# Swapping side chains on a minibinder for bis(5'-nucleosyl)-tetraphosphatase

The target is bis(5'-nucleosyl)-tetraphosphatase [asymmetrical], from Dikarya.

Target sequence: MPKQLYFSKFPVGSQVFYRTKLSAAFVNLKPILPGHVLVIPQRAVPRLKDLTPSELTDLFTSVRKVQQVIEKVFSASASNIGIQDGVDAGQTVPHVHVHIIPRKKADFSENDLVYSELEKNEGNLASLYLTGNERYAGDERPPTSMRQAIPKDEDRKPRTLEEMEKEAQWLKGYFSEEQEKE

Starting binder: GSEEEERDNEIIFRYMMRQLEQLREAAENTEDEEEAAEYRRDIEEFMQLIAEFQRARKNGGFFPFF

Predicted complex (target, then binder):
């Protein structure tokens, strides 16, 4: 029986669809877009600098493999891959996690809206300040088109555990054997 | 909150309670005393997280999710 997997203090084992010795991927409670998943090291450390070289290598090898499957399954042409590494970057769960968000033509009116939505889920204010647009630091206004099209947090709906378990089980079928050793 | 917000919060609460039940089942199914003690500590910590969620829900506060 595999050991229960935790994302920080959240038990996420029934949401897992991909697992190696050092990493795991699981489906989200409140995905920004269909196919929004997380990839984590199994050891709950808060920062990229805390990972061993083996953990770091396995994490990003896992990210690439998971991304390829997610893009195929969700008929995506691209992905946002993002990490909020540290509290001042908007990290609210002290456990390294890599977001994979599959993208299609015109799924948001502007590509920057995905970053704004991700920031809302992760304690968005600090991340917004750190996106590198210091010209807007005092005003914090995104470009006009982005402001008009930014979906509110209330537009994302949480899913039931049953829905997440079903999606995880479905996604498992797209990975080859030996991905979930131990 | 709104009726919609209350529905969302109820879904999240049920999710957390189902995860808590899974932890309790794991604790019951293990024969290793050390592992069972670990599950009991995890259960206690997760119950505190659920309590924090319920307080935020009651008071209109923010609770971050992933």
């Amino acid at each position: 029986m595999p050991k229960q997997l935790y994302f920080s203090k959240f038990p996420v084992g029934s949401q897992v669809f991909y697992r190696t010795k050092l990493s795991a991927a699981f489906v989200n409670l409140k995905p920004i877009l269909p196919g929004h998943v997380l990839v984590i090291p199994q050891r709950a450390v808060p920062r990229l600098k805390d990972l061993t070289p083996s953990e770091l290598t396995d994490l990003f090898t896992s990210v690439r493999k998971v991304q390829q499957v997610i893009e195929k399954v969700f008929s995506a042409s691209a992905s946002n891959i993002g990490i909020q590494d540290g509290v001042d970057a908007g990290q609210t769960v002290p456990h390294v996690h890599v977001h994979i968000i599959p993208r299609k033509k015109a799924d948001f009116s502007e590509n920057d809206l995905v970053y704004s939505e991700l920031e809302k889920n992760e304690g968005n204010l600090a991340s917004l300040y750190l996106t590198g647009n210091e010209r807007y630091a005092g005003d914090e206004r995104p470009p006009t088109s982005m402001r008009q099209a930014i979906p509110k947090d209330e537009d994302r709906k949480p899913r039931t555990l049953e829905e997440m378990e079903k999606e995880a089980q479905w996604l498992k079928g797209y990975f080859s054997e030996e991905q979930e050793k131990e | 909150g709104s009726e919609e917000e209350e529905r969302d919060n109820e879904i999240i609460f049920r999710y957390m309670m189902r995860q808590l039940e899974q932890l309790r089942e794991a604790a019951e199914n293990t024969e290793d005393e050390e592992e069972a003690a670990e599950y009991r500590r995890d259960i206690e910590e997760f119950m505190q997280l659920i309590a924090e969620f319920q307080r935020a829900r009651k008071n209109g506060g923010f609770f971050p999710f992933f």

All structures and binding effects here are computed predictions, and none has been tested experimentally.

## D to Y at position 8

Q: In the binder's first helix, D8 forms a salt bridge with target K157 and rests against P158. How does swapping it for Y alter recognition of the target?

A: Predicted recognition worsens. The variant cannot be placed reliably, but losing the charge pair is a plausible cause. The starting design remains the template, the best design so far and the base for the next swap.

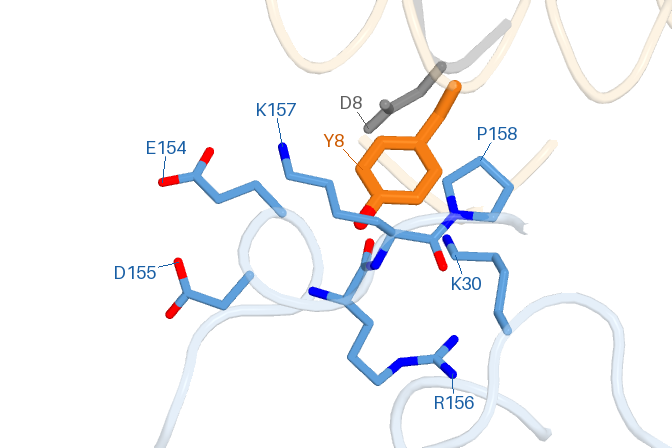
D to Y at position 8, overlaid on the template's pose near target K157 and P158, with the old side chain gray, the new one orange and target residues blue. Here and below, any dashes link polar atoms that lie close in one sampled model; the discussion ignores those that don't recur across predictions.

## I to E at position 12 and L to I at position 49

Q: Binder I12 touches target P158, while L49, in the binder's second helix, touches target F10. Is the effect of E at 12 and I at 49 on affinity positive, negative or null?

A: Strongly negative, by prediction, with no dependable pose. A charge may be unwelcome against proline, or isoleucine may fit the aromatic ring poorly. The two effects cannot be separated.

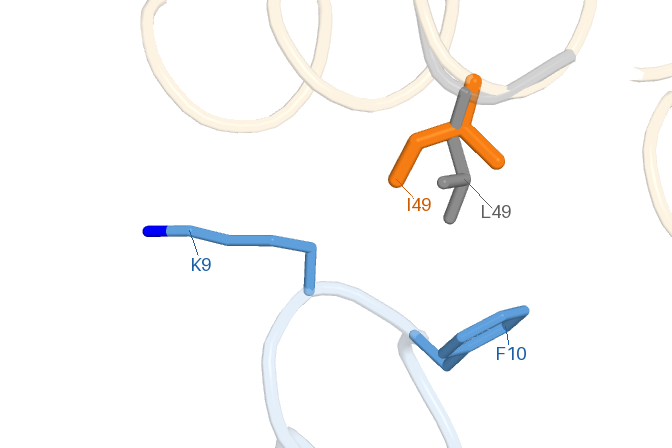
L to I at position 49, overlaid on the template's pose beside target K9 and F10.

## F to P at position 66

Q: F66 ends the binder's tail loop, nestled among target F7, F10, F26 and L38. What does swapping it for P do to affinity?

A: It sharply lowers predicted affinity and leaves the pose uncertain. In this template, proline probably cannot make up for the large ring's hydrophobic contacts.

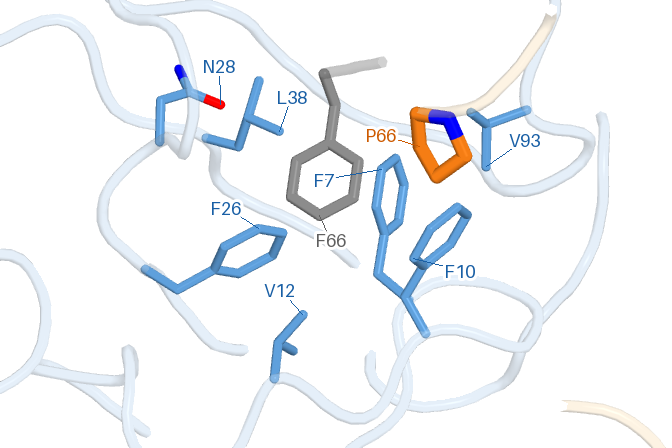
F to P at position 66, overlaid on the template's pose among target F7, F10, F26 and L38.

## E to K at position 38 and F to S at position 65

Q: Binder E38, in the second helix, has no lasting target contact, while the tail's F65 leans on target L29. Would I regret ordering K at 38 with S at 65?

A: Probably, as modelled binding gets much worse. No trustworthy pose emerges. Losing the aromatic contact is the likelier cause, though the charge reversal could contribute.

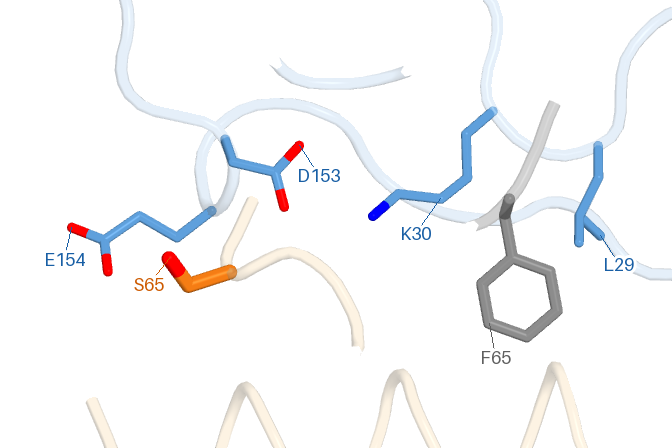
F to S at position 65, overlaid on the template's pose near target L29 and K30.

## D to R at position 42

Q: From the binder's second helix, D42 lies against target Y6 and hydrogen-bonds to it. Could you check whether R here gives the target a stronger partner?

A: Yes, a far stronger one in the prediction, and this becomes the template. R42 still touches target Y6, without the hydrogen bond. Binder F66 gains a backbone-to-backbone hydrogen bond with target K30, while binder E45 loses its salt bridge to target K9. Arginine may suit both the helix and the tyrosine ring better than aspartate, though the contacts hardly explain so large a gain.

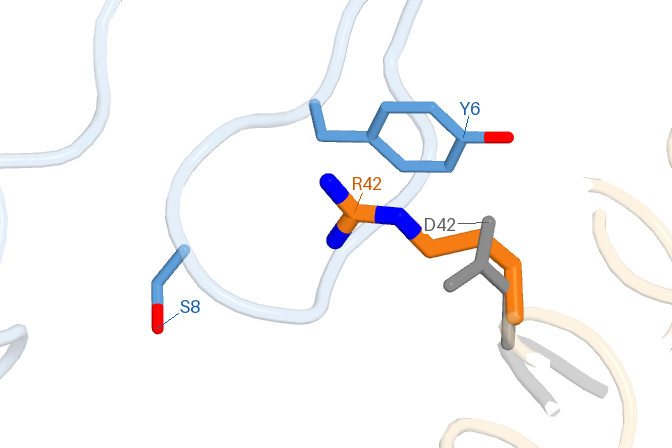
D to R at position 42, beside target Y6 and S8.

## D to N at position 8 and Q to N at position 22

Q: In the binder's first helix, D8 pairs with target K157 and touches P158, while binder Q22 hydrogen-bonds to target E165. How does N at both positions alter recognition?

A: Predicted recognition worsens greatly, and the placement is unreliable. One swap removes a charge and the other shortens a side chain, so either polar link might fail.

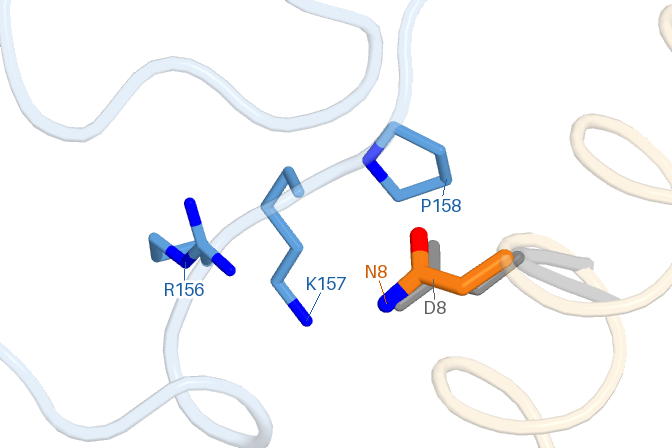
D to N at position 8, overlaid on the template's pose near target R156, K157 and P158.

## Q to P at position 22

Q: Binder Q22 hydrogen-bonds to target E165. Is the effect of P here on affinity positive, negative or null?

A: Negative, as modelled. The binder shifts, its P22 only grazes target Q4, and its Q19 gains a hydrogen bond to target S14. Proline cannot donate a hydrogen bond and probably also distorts the helix.

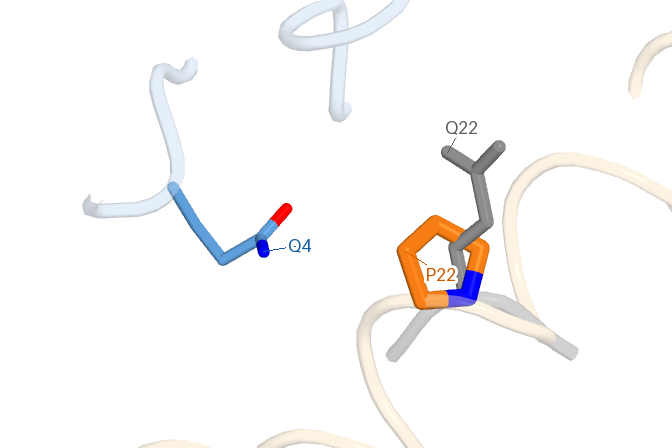
Q to P at position 22 near target Q4, with the old binder overlaid on the new pose.

## F to D at position 66

Q: Binder F66 now contacts target F7, F10, V12, F26, L29 and L38, and its backbone bonds to K30. Tell me what D here does to affinity.

A: It lowers computed affinity steeply. D66 finds no stable partner and the binder moves, breaking its contacts from E4, P64 and F65 to target K157, T92 and L29, respectively. A carboxylate is probably too costly to bury in this oily patch.

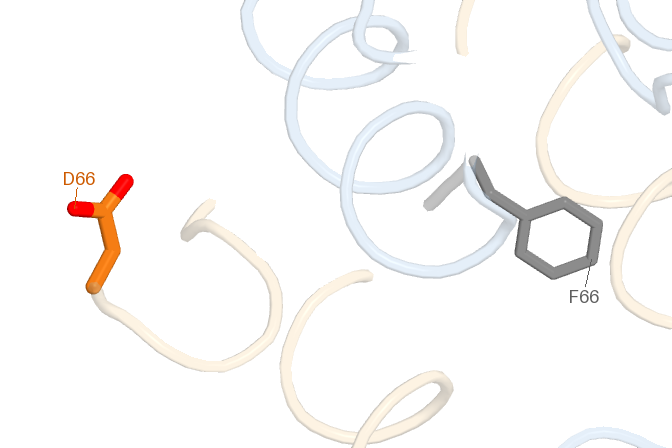
F to D at position 66, with the old binder overlaid on the new pose and no target residue close enough to draw.

## F to L at position 66

Q: With binder F66 in that same hydrophobic patch, is a swap to L something I'd regret ordering?

A: Probably, since binding is expected to be much worse. In a shifted pose, L66 has a backbone hydrogen bond to target K30 but none of the packing, and binder P64 moves from target T92 to S127. Hydrophobicity alone seems insufficient, so shape likely matters.

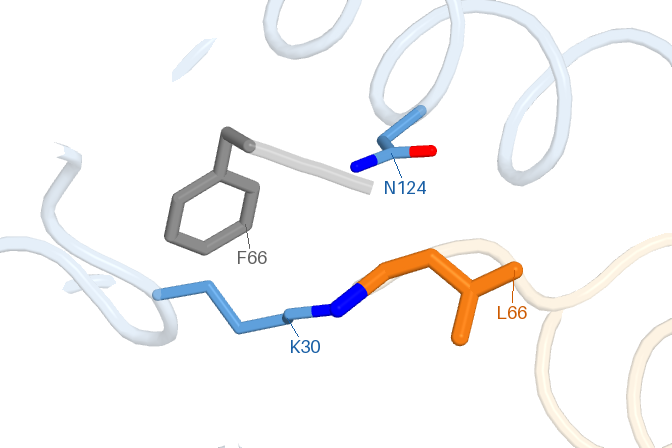
F to L at position 66 near target K30 and N124, with the old binder overlaid on the new pose.

## D to N at position 8

Q: Binder D8 meets target K157 and P158. Does the swap to N, on its own, give the target a stronger partner?

A: No, a weaker one is predicted. N8 still touches target P158, but the salt bridge disappears, as does binder F66's backbone bond to target K30. Since N and D are similar in size, charge is probably what counts.

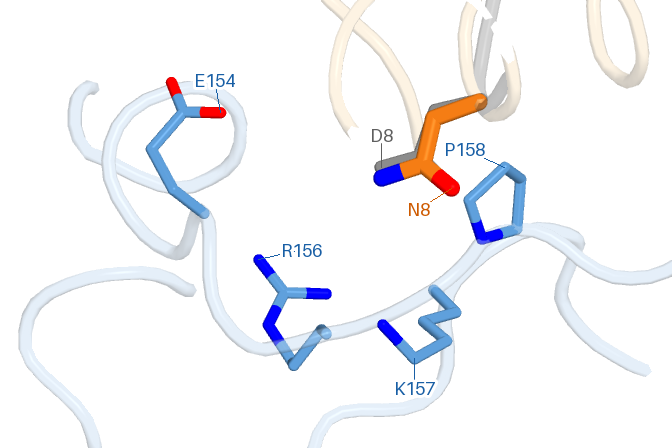
D to N at position 8, near target E154, R156, K157 and P158.

## Q to K at position 22

Q: Binder Q22 offers a hydrogen bond to target E165. How does swapping it for K alter recognition?

A: Predicted recognition is essentially unchanged, so the template keeps Q. K22 forms a salt bridge with target E165 and touches L161, but binder F66 loses its backbone bond to target K30. The gains and the loss may cancel.

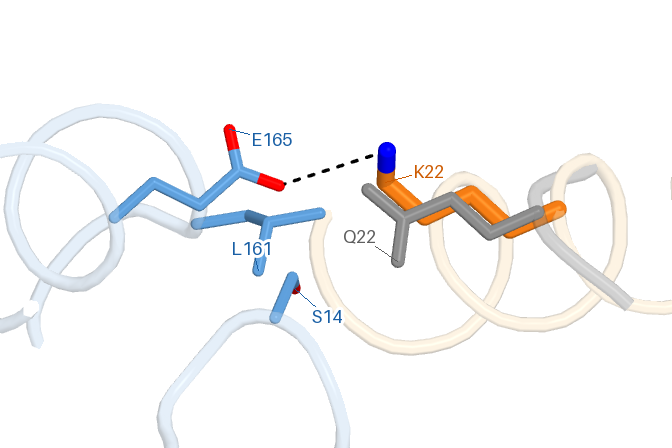
Q to K at position 22, near target S14, L161 and E165.

## Q to L at position 19 and F to P at position 66

Q: Binder Q19, in the first helix, touches target P11 and L161 and hydrogen-bonds to Q15 and the P11 backbone. Binder F66 occupies the patch around target F7, F10 and F26. Is the effect of L at 19 with P at 66 positive, negative or null?

A: Positive for predicted affinity, and both swaps join the template. L19 keeps the packing without the hydrogen bonds. P66 sits against target F7, V93 and H97, with a backbone hydrogen bond to R156. Binder M16 now reaches target F10, while binder I11 leaves target T160.

Proline at 66 fared badly in the starting design, so its effect appears to depend on context, perhaps on binder L19, R42 or both. Leucine may suit its nonpolar neighbours, but neither swap can be credited alone.

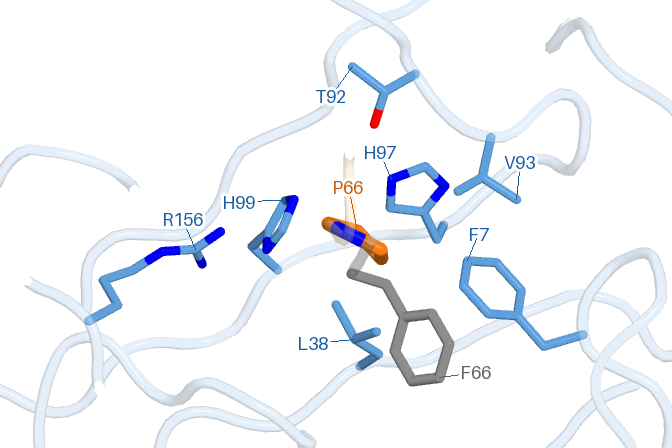
F to P at position 66, near target F7, V93, H97 and R156.

## F to W at position 65

Q: Binder F65 now touches target F10, L29 and K30, with a backbone hydrogen bond to R156. What does W here do to affinity?

A: It raises predicted affinity, and the swap is carried forward. W65 keeps those contacts, reaches target F7 and hydrogen-bonds to N28. Binder F46 and F63 pick up target K9 and F10, respectively, and binder P66 gains a backbone bond to target N28. The larger ring, with its NH donor, probably fits this partly polar site more fully.

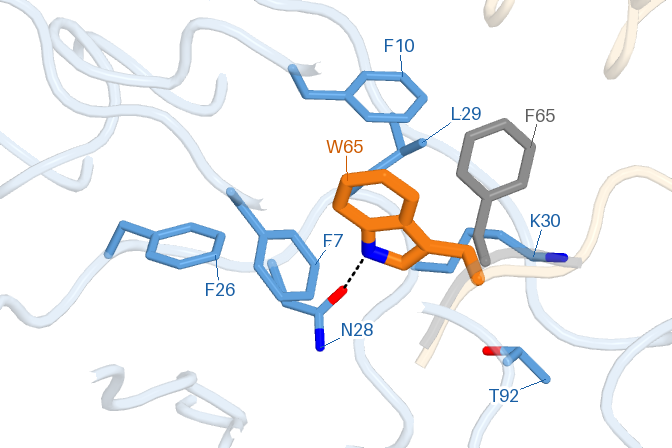
F to W at position 65, among target F7, F10, N28, L29 and K30.

## E to S at position 45

Q: In the binder's second helix, E45 lies against target K9. Would I regret ordering S here?

A: Probably, because computed binding gets far worse, with no reliable pose. Serine may be too short to reach the lysine, and charge could matter even without a salt bridge. That contact alone does not clearly explain the size of the drop.

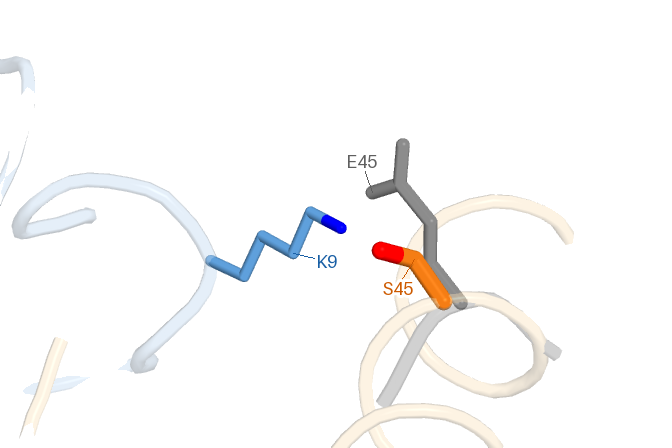
E to S at position 45, overlaid on the template's pose beside target K9.

## Q to N at position 22 and Y to M at position 39

Q: Binder Q22 now hydrogen-bonds to target S14 and E165, and Y39, in the binder's second helix, touches target Q4. Could you check whether N at 22 with M at 39 makes a stronger partner?

A: No, a far weaker one by prediction, and its placement is uncertain. Asparagine may fall short of its partners, or the tyrosine ring may be missed. Neither swap is kept.

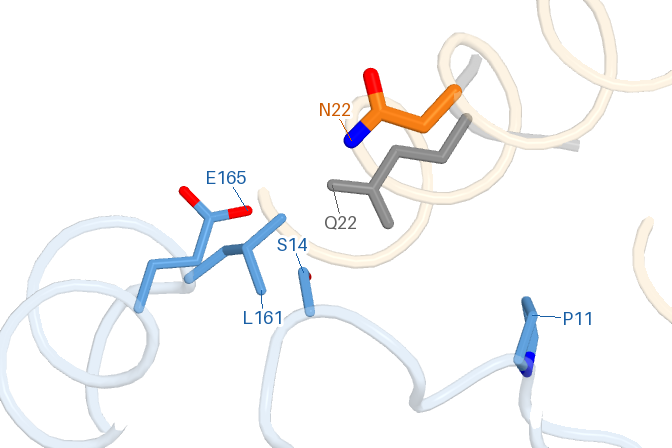
Q to N at position 22, overlaid on the template's pose near target S14, L161 and E165.

## What this target wants from a binder

The best design carries Q to L at position 19, D to R at position 42, F to W at position 65 and F to P at position 66. It is predicted to bind far better than the start, with a confidently modelled interface.

Final binder: GSEEEERDNEIIFRYMMRLLEQLREAAENTEDEEEAAEYRRRIEEFMQLIAEFQRARKNGGFFPWP

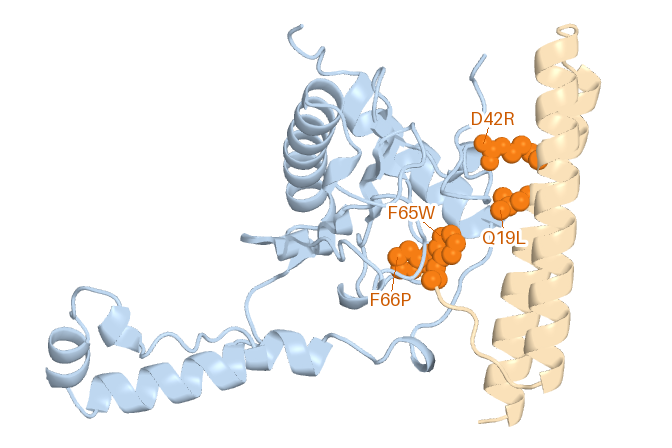
The final complex, with the target pale blue, the binder pale orange and side chains that differ from the start as orange spheres.

On the binder's first helix, the predictions favor an acid at 8 for target K157 and a long hydrogen-bond donor, Q or K, at 22 for target E165. Between them, binder I11, I12, Y15, M16 and L19 cover a largely nonpolar surface that includes target F10, P11, P158 and L161.

On the second helix, they favor R over D at 42, against target Y6, and E over S at 45, against target K9. Binder F46 and L49 add packing around target F10.

In the tail, they favor W at 65, with P at 66 in the company of binder L19 and R42. While the binder still has Q19, F at 66 does far better than each replacement tried.

The predictions argue against neutralising position 8, putting proline at 22, shrinking 45 to serine, or placing D or L at 66. E at 12, N at 22 and S at 65 are also suspect, although each appears only alongside another swap.